Nanobody substitutions against an Actinomycetes histidine kinase-like protein

A phenylalanine in a loop is the only aromatic residue at this site on the target, a histidine kinase-like protein from Actinomycetes. Around it, strands and loops mix charged and nonpolar side chains.

Target: MPVVRFGFSPAPVHVRTARLVASSVAQQAPLPGELLSEVRQATGEACSRAVVRHRRFGISDLVRMQLTIGAHFVAEVADFAPVTSTQLRDVSPDPADLTTQTADDDTLTEEVALTLLAGLVTDLQVIEAPDGIGSIVRMSWPL

Starting nanobody: DVQLQASGGGSVQAGGSLRLSCVASQNLDELFSVGWYRQVPGSQRERVALIRPGKIKYAGSVEGRFTISRDNAKNSIYLQMNNLKPEDSAVYYCRASDFNDYWGQGTQVTVSS

All structures and binding effects here come from computation, not measurement. Numbering is sequential along each chain, with no antibody scheme.

At the outset, the binder's F32 in CDR1 and P53 in CDR2 both rest against that phenylalanine, target F80. Binder R52 pairs with target D131, while in CDR3, D98 pairs with target R5 and F99 lies across the strands. This design is our first lead.

1. With F32->L + R52->Y, the binder is predicted to end up binding worse. F32 packs against target R64, A78 and F80, while R52 supplements its salt bridge with a hydrogen bond to the backbone of target I133. The variant cannot be placed reliably, and the two effects cannot be separated.

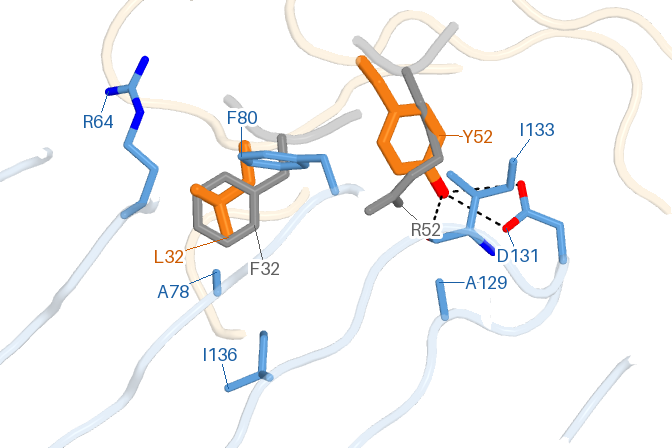
F32->L + R52->Y near target R64, F80, D131 and I133, with old side chains gray, new ones orange and target residues blue. Here and below, any dashes link polar atoms that lie close in one sampled model; some don't hold up in repeat predictions, and the text doesn't count them.

2. The modelled complex with F99->L is likely far looser than with the current lead. The CDR3 phenylalanine covers target R64, M65, Q66, E76, A78 and I136, and leucine yields no dependable pose. Hydrophobicity alone seems insufficient where a broad, flat ring can span the strands.

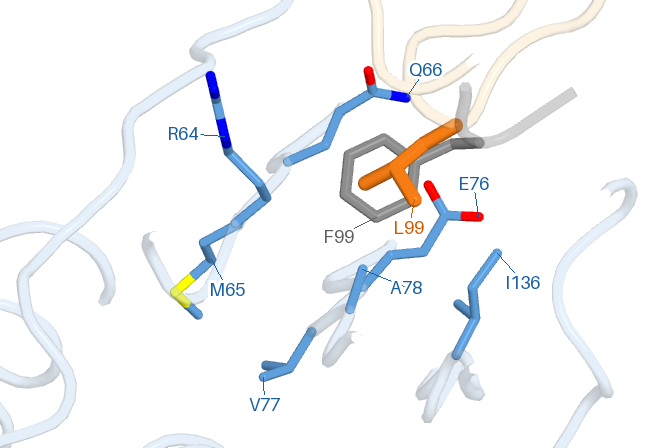
F99->L beside target R64, Q66, E76, A78 and I136.

3. The R52->F + N100->S mutant is expected to bind about as well as the current lead, which stays. Phenylalanine gives up the salt bridge but leans on target D131 and I133, while framework R47 picks up a bridge to that aspartate, perhaps compensating. Neither residue at binder position 100 makes steady contact.

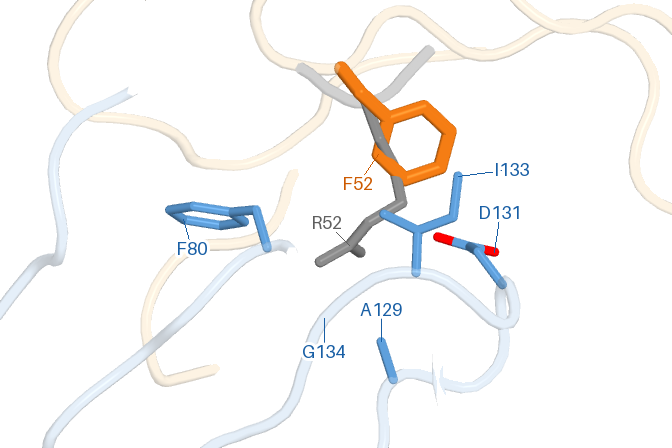
R52->F beside target F80, D131 and I133.

4. Per the model, P53->K + F99->V probably impairs recognition severely. It replaces the proline resting on target D61 and F80 along with the ring covering the strands, and no convincing pose emerges. Given variant 2, losing the ring could be enough, so the lysine's effect is unknown.

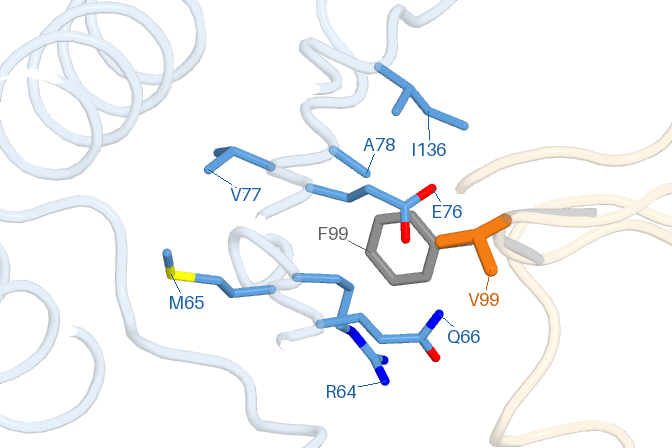
F99->V, laid onto the earlier design's pose, with target R64, Q66, A78 and I136.

5. As for R52->S, the binder ends up with better predicted binding, and this becomes the current lead. Serine still packs against target I133 but relinquishes D131, which now takes a hydrogen bond from framework Y37 and a salt bridge from CDR3 R95. Binder S97 also settles against target P130. The smaller side chain plausibly lets this target loop reach several new partners.

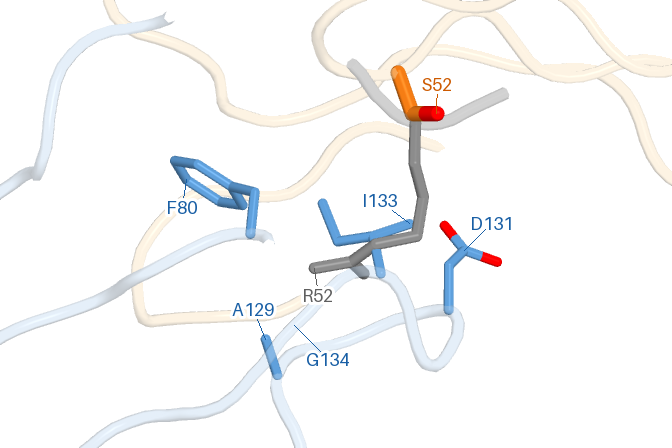
R52->S beside target D131, I133 and G134.

6. The complex bearing F32->D is predicted to be much looser than the current lead's, with no reliable pose. Although target R64 offers a positive charge nearby, a carboxylate is probably a poor replacement for a ring against the nonpolar A78 and F80 of the target.

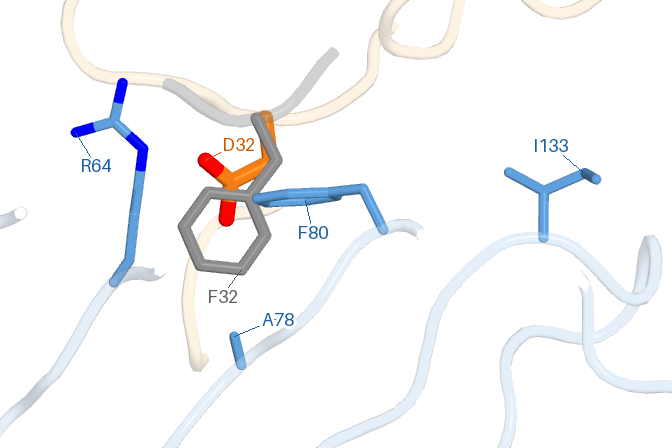
F32->D beside target R64, A78 and F80.

7. The R95->W mutant is expected to bind less avidly than the current lead. Tryptophan loses the salt bridge to target D131 and finds no steady contact. Binder Y37 loses its hydrogen bond, S97 leaves target P130, and S52 trades packing on target I133 for a hydrogen bond to D131. The arginine seems to organize this whole corner.

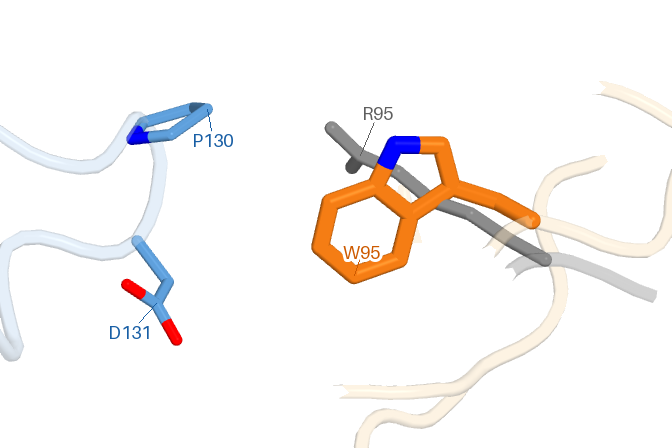
R95->W beside target P130 and D131.

8. Per the model, D29->T + D98->F probably weakens recognition greatly, and no trustworthy pose remains. Binder D29 hydrogen-bonds to target R64 through its backbone, which threonine could in principle also do. Phenylalanine cannot reproduce D98's salt bridge to target R5, making it the likelier cause, though neither substitution is tested alone.

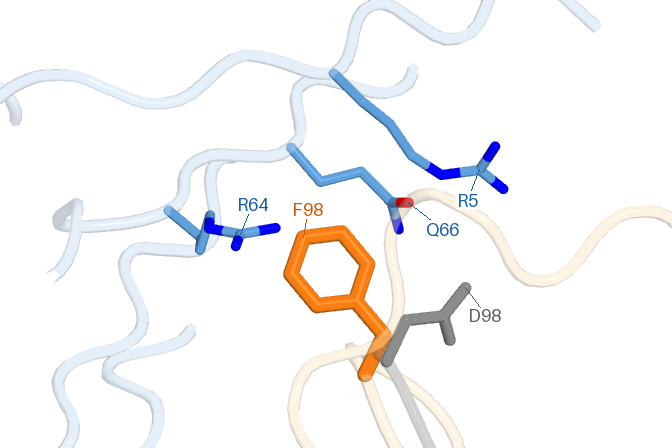
D98->F beside target R5, R64 and Q66.

9. The computed complex with R95->E + F99->L is likely far looser than with the current lead, and its geometry is uncertain. The leucine is already damaging on its own in variant 2. Glutamate may add repulsion by putting a negative charge where arginine paired with target D131.

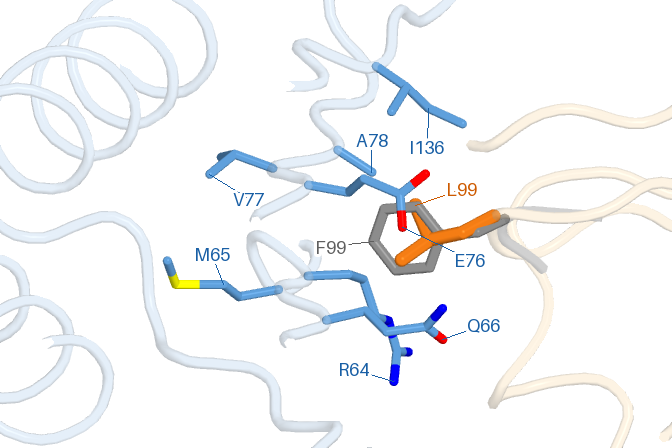
F99->L among target R64, M65, Q66, E76 and A78.

10. The P53->G + K57->T mutant should, by prediction, bind far less avidly. Glycine only grazes target D61, where proline packed against both D61 and F80. Binder T57 gains a hydrogen bond to target D131, but the pose shifts, costing the binder its D29 and Y37 hydrogen bonds and its S52 packing. Proline's rigidity may help hold CDR2 in register.

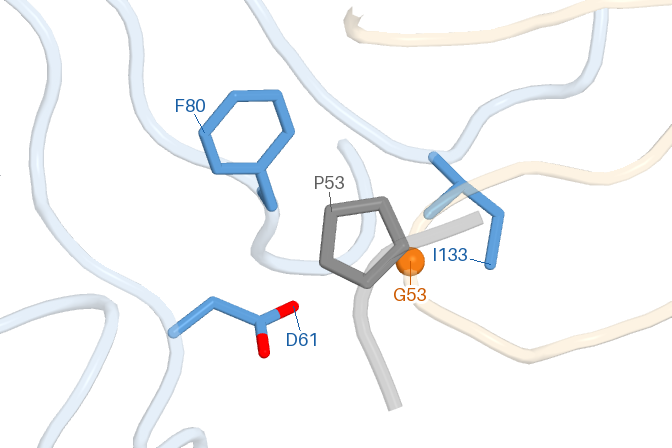
P53->G beside target D61, F80 and I133.

11. With F32->M, the binder ends up binding much worse in the model, without a credible pose. Methionine is nonpolar and of similar size, so the target patch of R64, A78 and F80 appears to prefer a rigid aromatic face to a flexible chain.

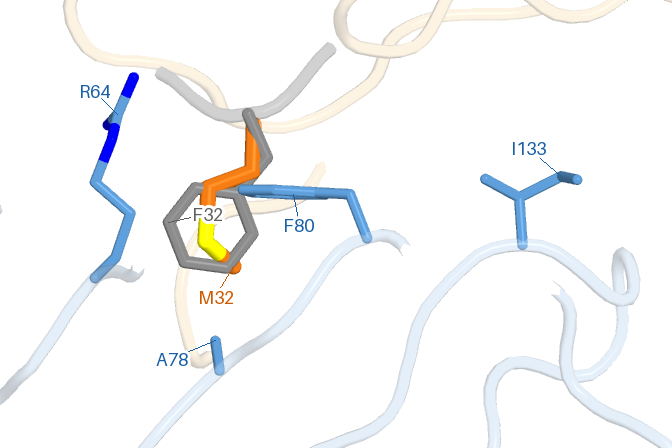
F32->M beside target R64, A78, F80 and I133.

12. The complex bearing P53->Y + G54->K is predicted to be far looser than the current lead's. Locally it looks attractive: tyrosine keeps proline's packing partners and hydrogen-bonds to target D61, with which lysine forms a salt bridge. But the binder shifts, its Y37 and R95 lose their bonds to target D131, and its D29 loses the bond to target R64. Those losses presumably outweigh the gains.

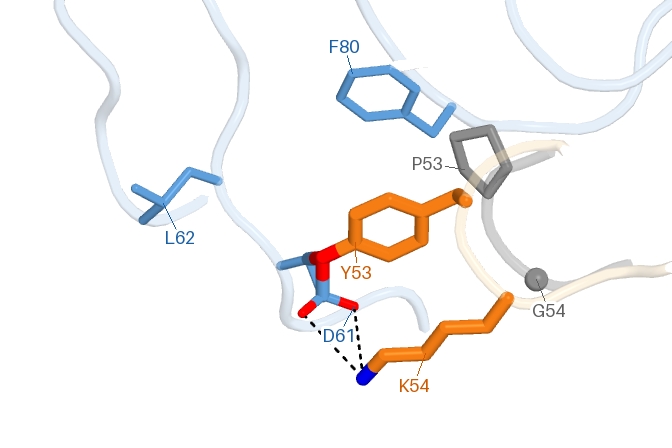
P53->Y + G54->K near target D61, L62 and F80, with the old binder laid onto the new pose.

13. The R95->Y + N100->F mutant is expected to bind less avidly than the current lead. These CDR3 rings merely brush target P130 and Q66, respectively, and the salt bridge to target D131 is gone. Binder R47 and S52 gain contacts with that aspartate, apparently too little to offset this and the lost contacts of binder D29, Y37 and S97.

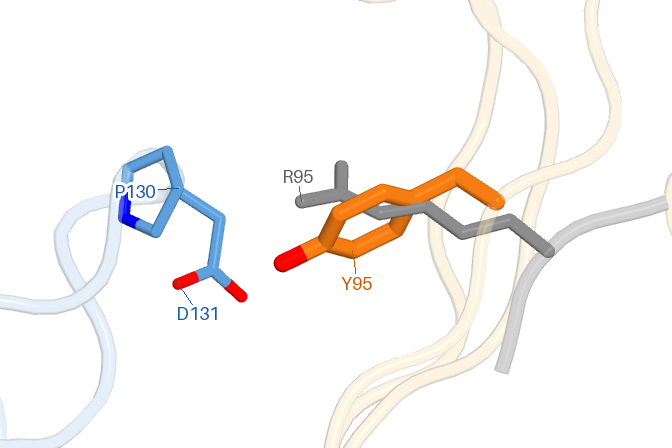
R95->Y beside target P130 and D131.

14. Per the model, L50->V + P53->R probably impairs recognition. The shorter valine scarcely reaches target D131, against which leucine packed. Arginine forms a salt bridge with target D61 but sits close to the like charge of target R64. As in variant 12, the pose moves and binder D29, Y37 and R95 lose their polar bonds.

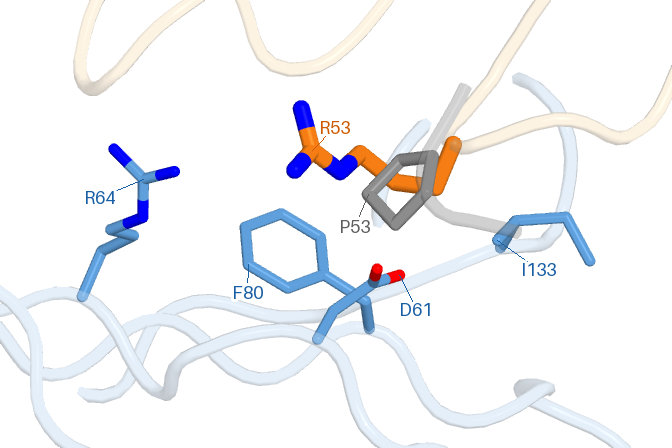
P53->R beside target D61, R64 and F80.

15. As for E30->G + D101->S, the binder ends up with better predicted binding, and both are carried into the current lead. Binder position 30 hardly touches target R64 before or after, while position 101 eases off target P130. Elsewhere, the binder's G54 backbone gains a hydrogen bond to target D61, and its S97 gains one to target D131. Shedding two acidic side chains may let the loops seat better, but the local contacts do not explain the gain, and neither substitution can claim it alone.

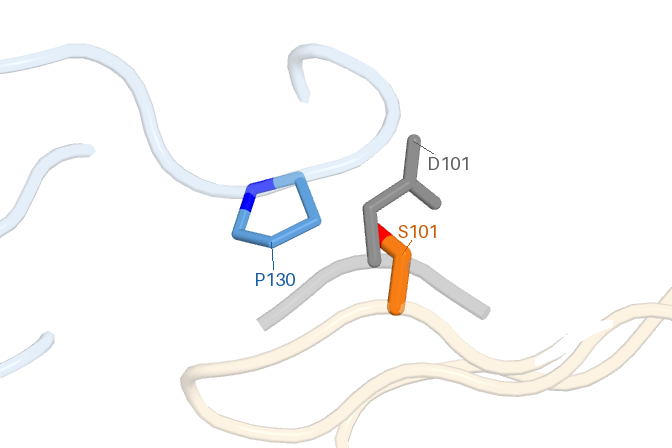
D101->S beside target P130.

16. The modelled complex with F32->L + S33->V is likely much looser than with the current lead, and cannot be positioned with confidence. CDR1 loses both its ring against target F80 and the serine that hydrogen-bonds to target D131. Valine has no hydroxyl to offer, so either loss could contribute.

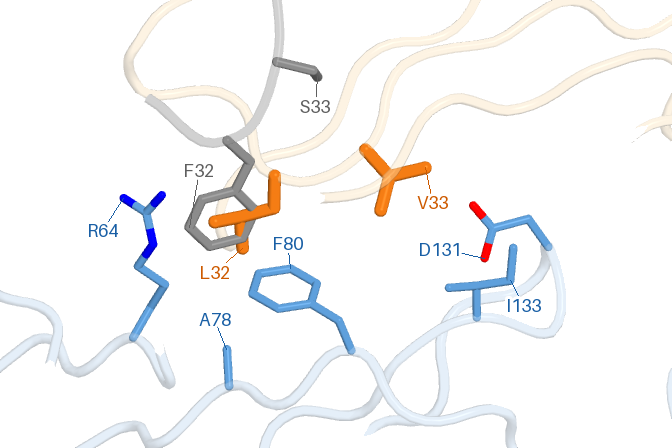
F32->L + S33->V near target R64, A78, F80 and D131.

17. The S52->R mutant is expected to bind far less avidly than the current lead. The restored arginine packs against target I133, as serine does, but does not recover its original salt bridge. With target D131 now engaged by other partners, it may bring bulk and charge without reward, though the contacts alone do not explain so large a drop.

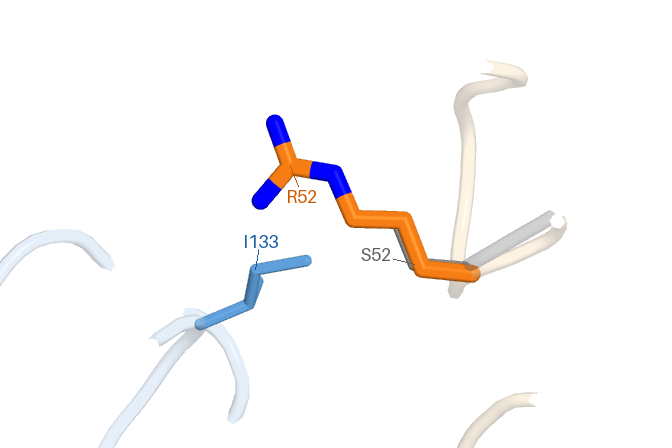
S52->R beside target I133.

18. Per the model, G54->R + S97->T probably leaves recognition about the same, and the current lead stays. Arginine exchanges glycine's backbone bond to target D61 for packing on target I59 and P82 and hydrogen bonds to the target backbone at F80 and I133. Threonine stays against target P130 but loses the bond to D131. Gains and losses may roughly cancel.

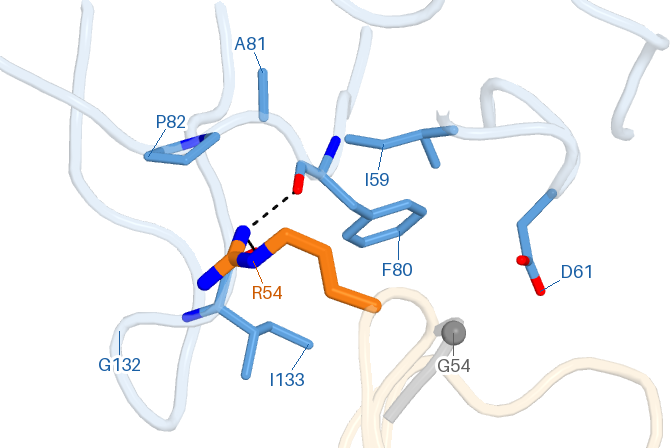
G54->R among target I59, D61, F80, P82 and I133.

The best design overall is variant 15, which carries E30->G + R52->S + D101->S. It has a confidently modelled interface and is predicted to bind far better than the starting nanobody.

Final nanobody: DVQLQASGGGSVQAGGSLRLSCVASQNLDGLFSVGWYRQVPGSQRERVALISPGKIKYAGSVEGRFTISRDNAKNSIYLQMNNLKPEDSAVYYCRASDFNSYWGQGTQVTVSS

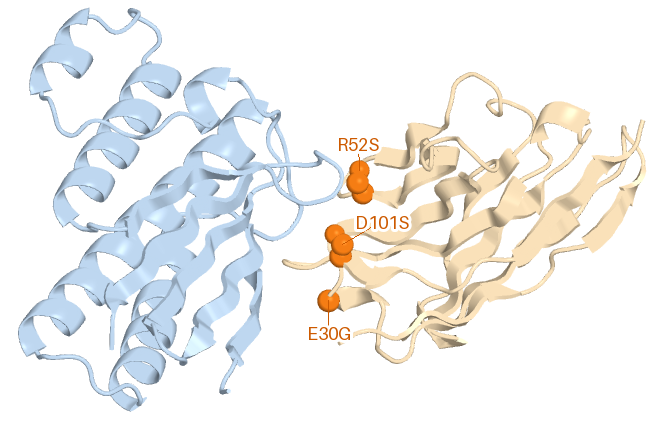
The whole final complex, with the target pale blue, the binder pale orange and side chains that differ from the start as orange spheres.

The predictions favor two phenylalanines on the binder: F32 against target R64, A78 and F80, and F99 across the strands. Every variant replacing either fares worse, even with another hydrophobic residue. They also favor keeping P53 against target D61 and F80, and an acidic D98 opposite target R5, although those two positions change only in paired substitutions.

Around target D131, the predictions favor a positive R95 supported by hydrogen bonds from binder S33, Y37 and S97, with a small serine at position 52. Small, neutral residues at binder positions 30 and 101 are favored as a pair. They argue against arginine at 52, aromatic or acidic residues at 95, and new salt bridges to target D61 that come at the price of the network around D131.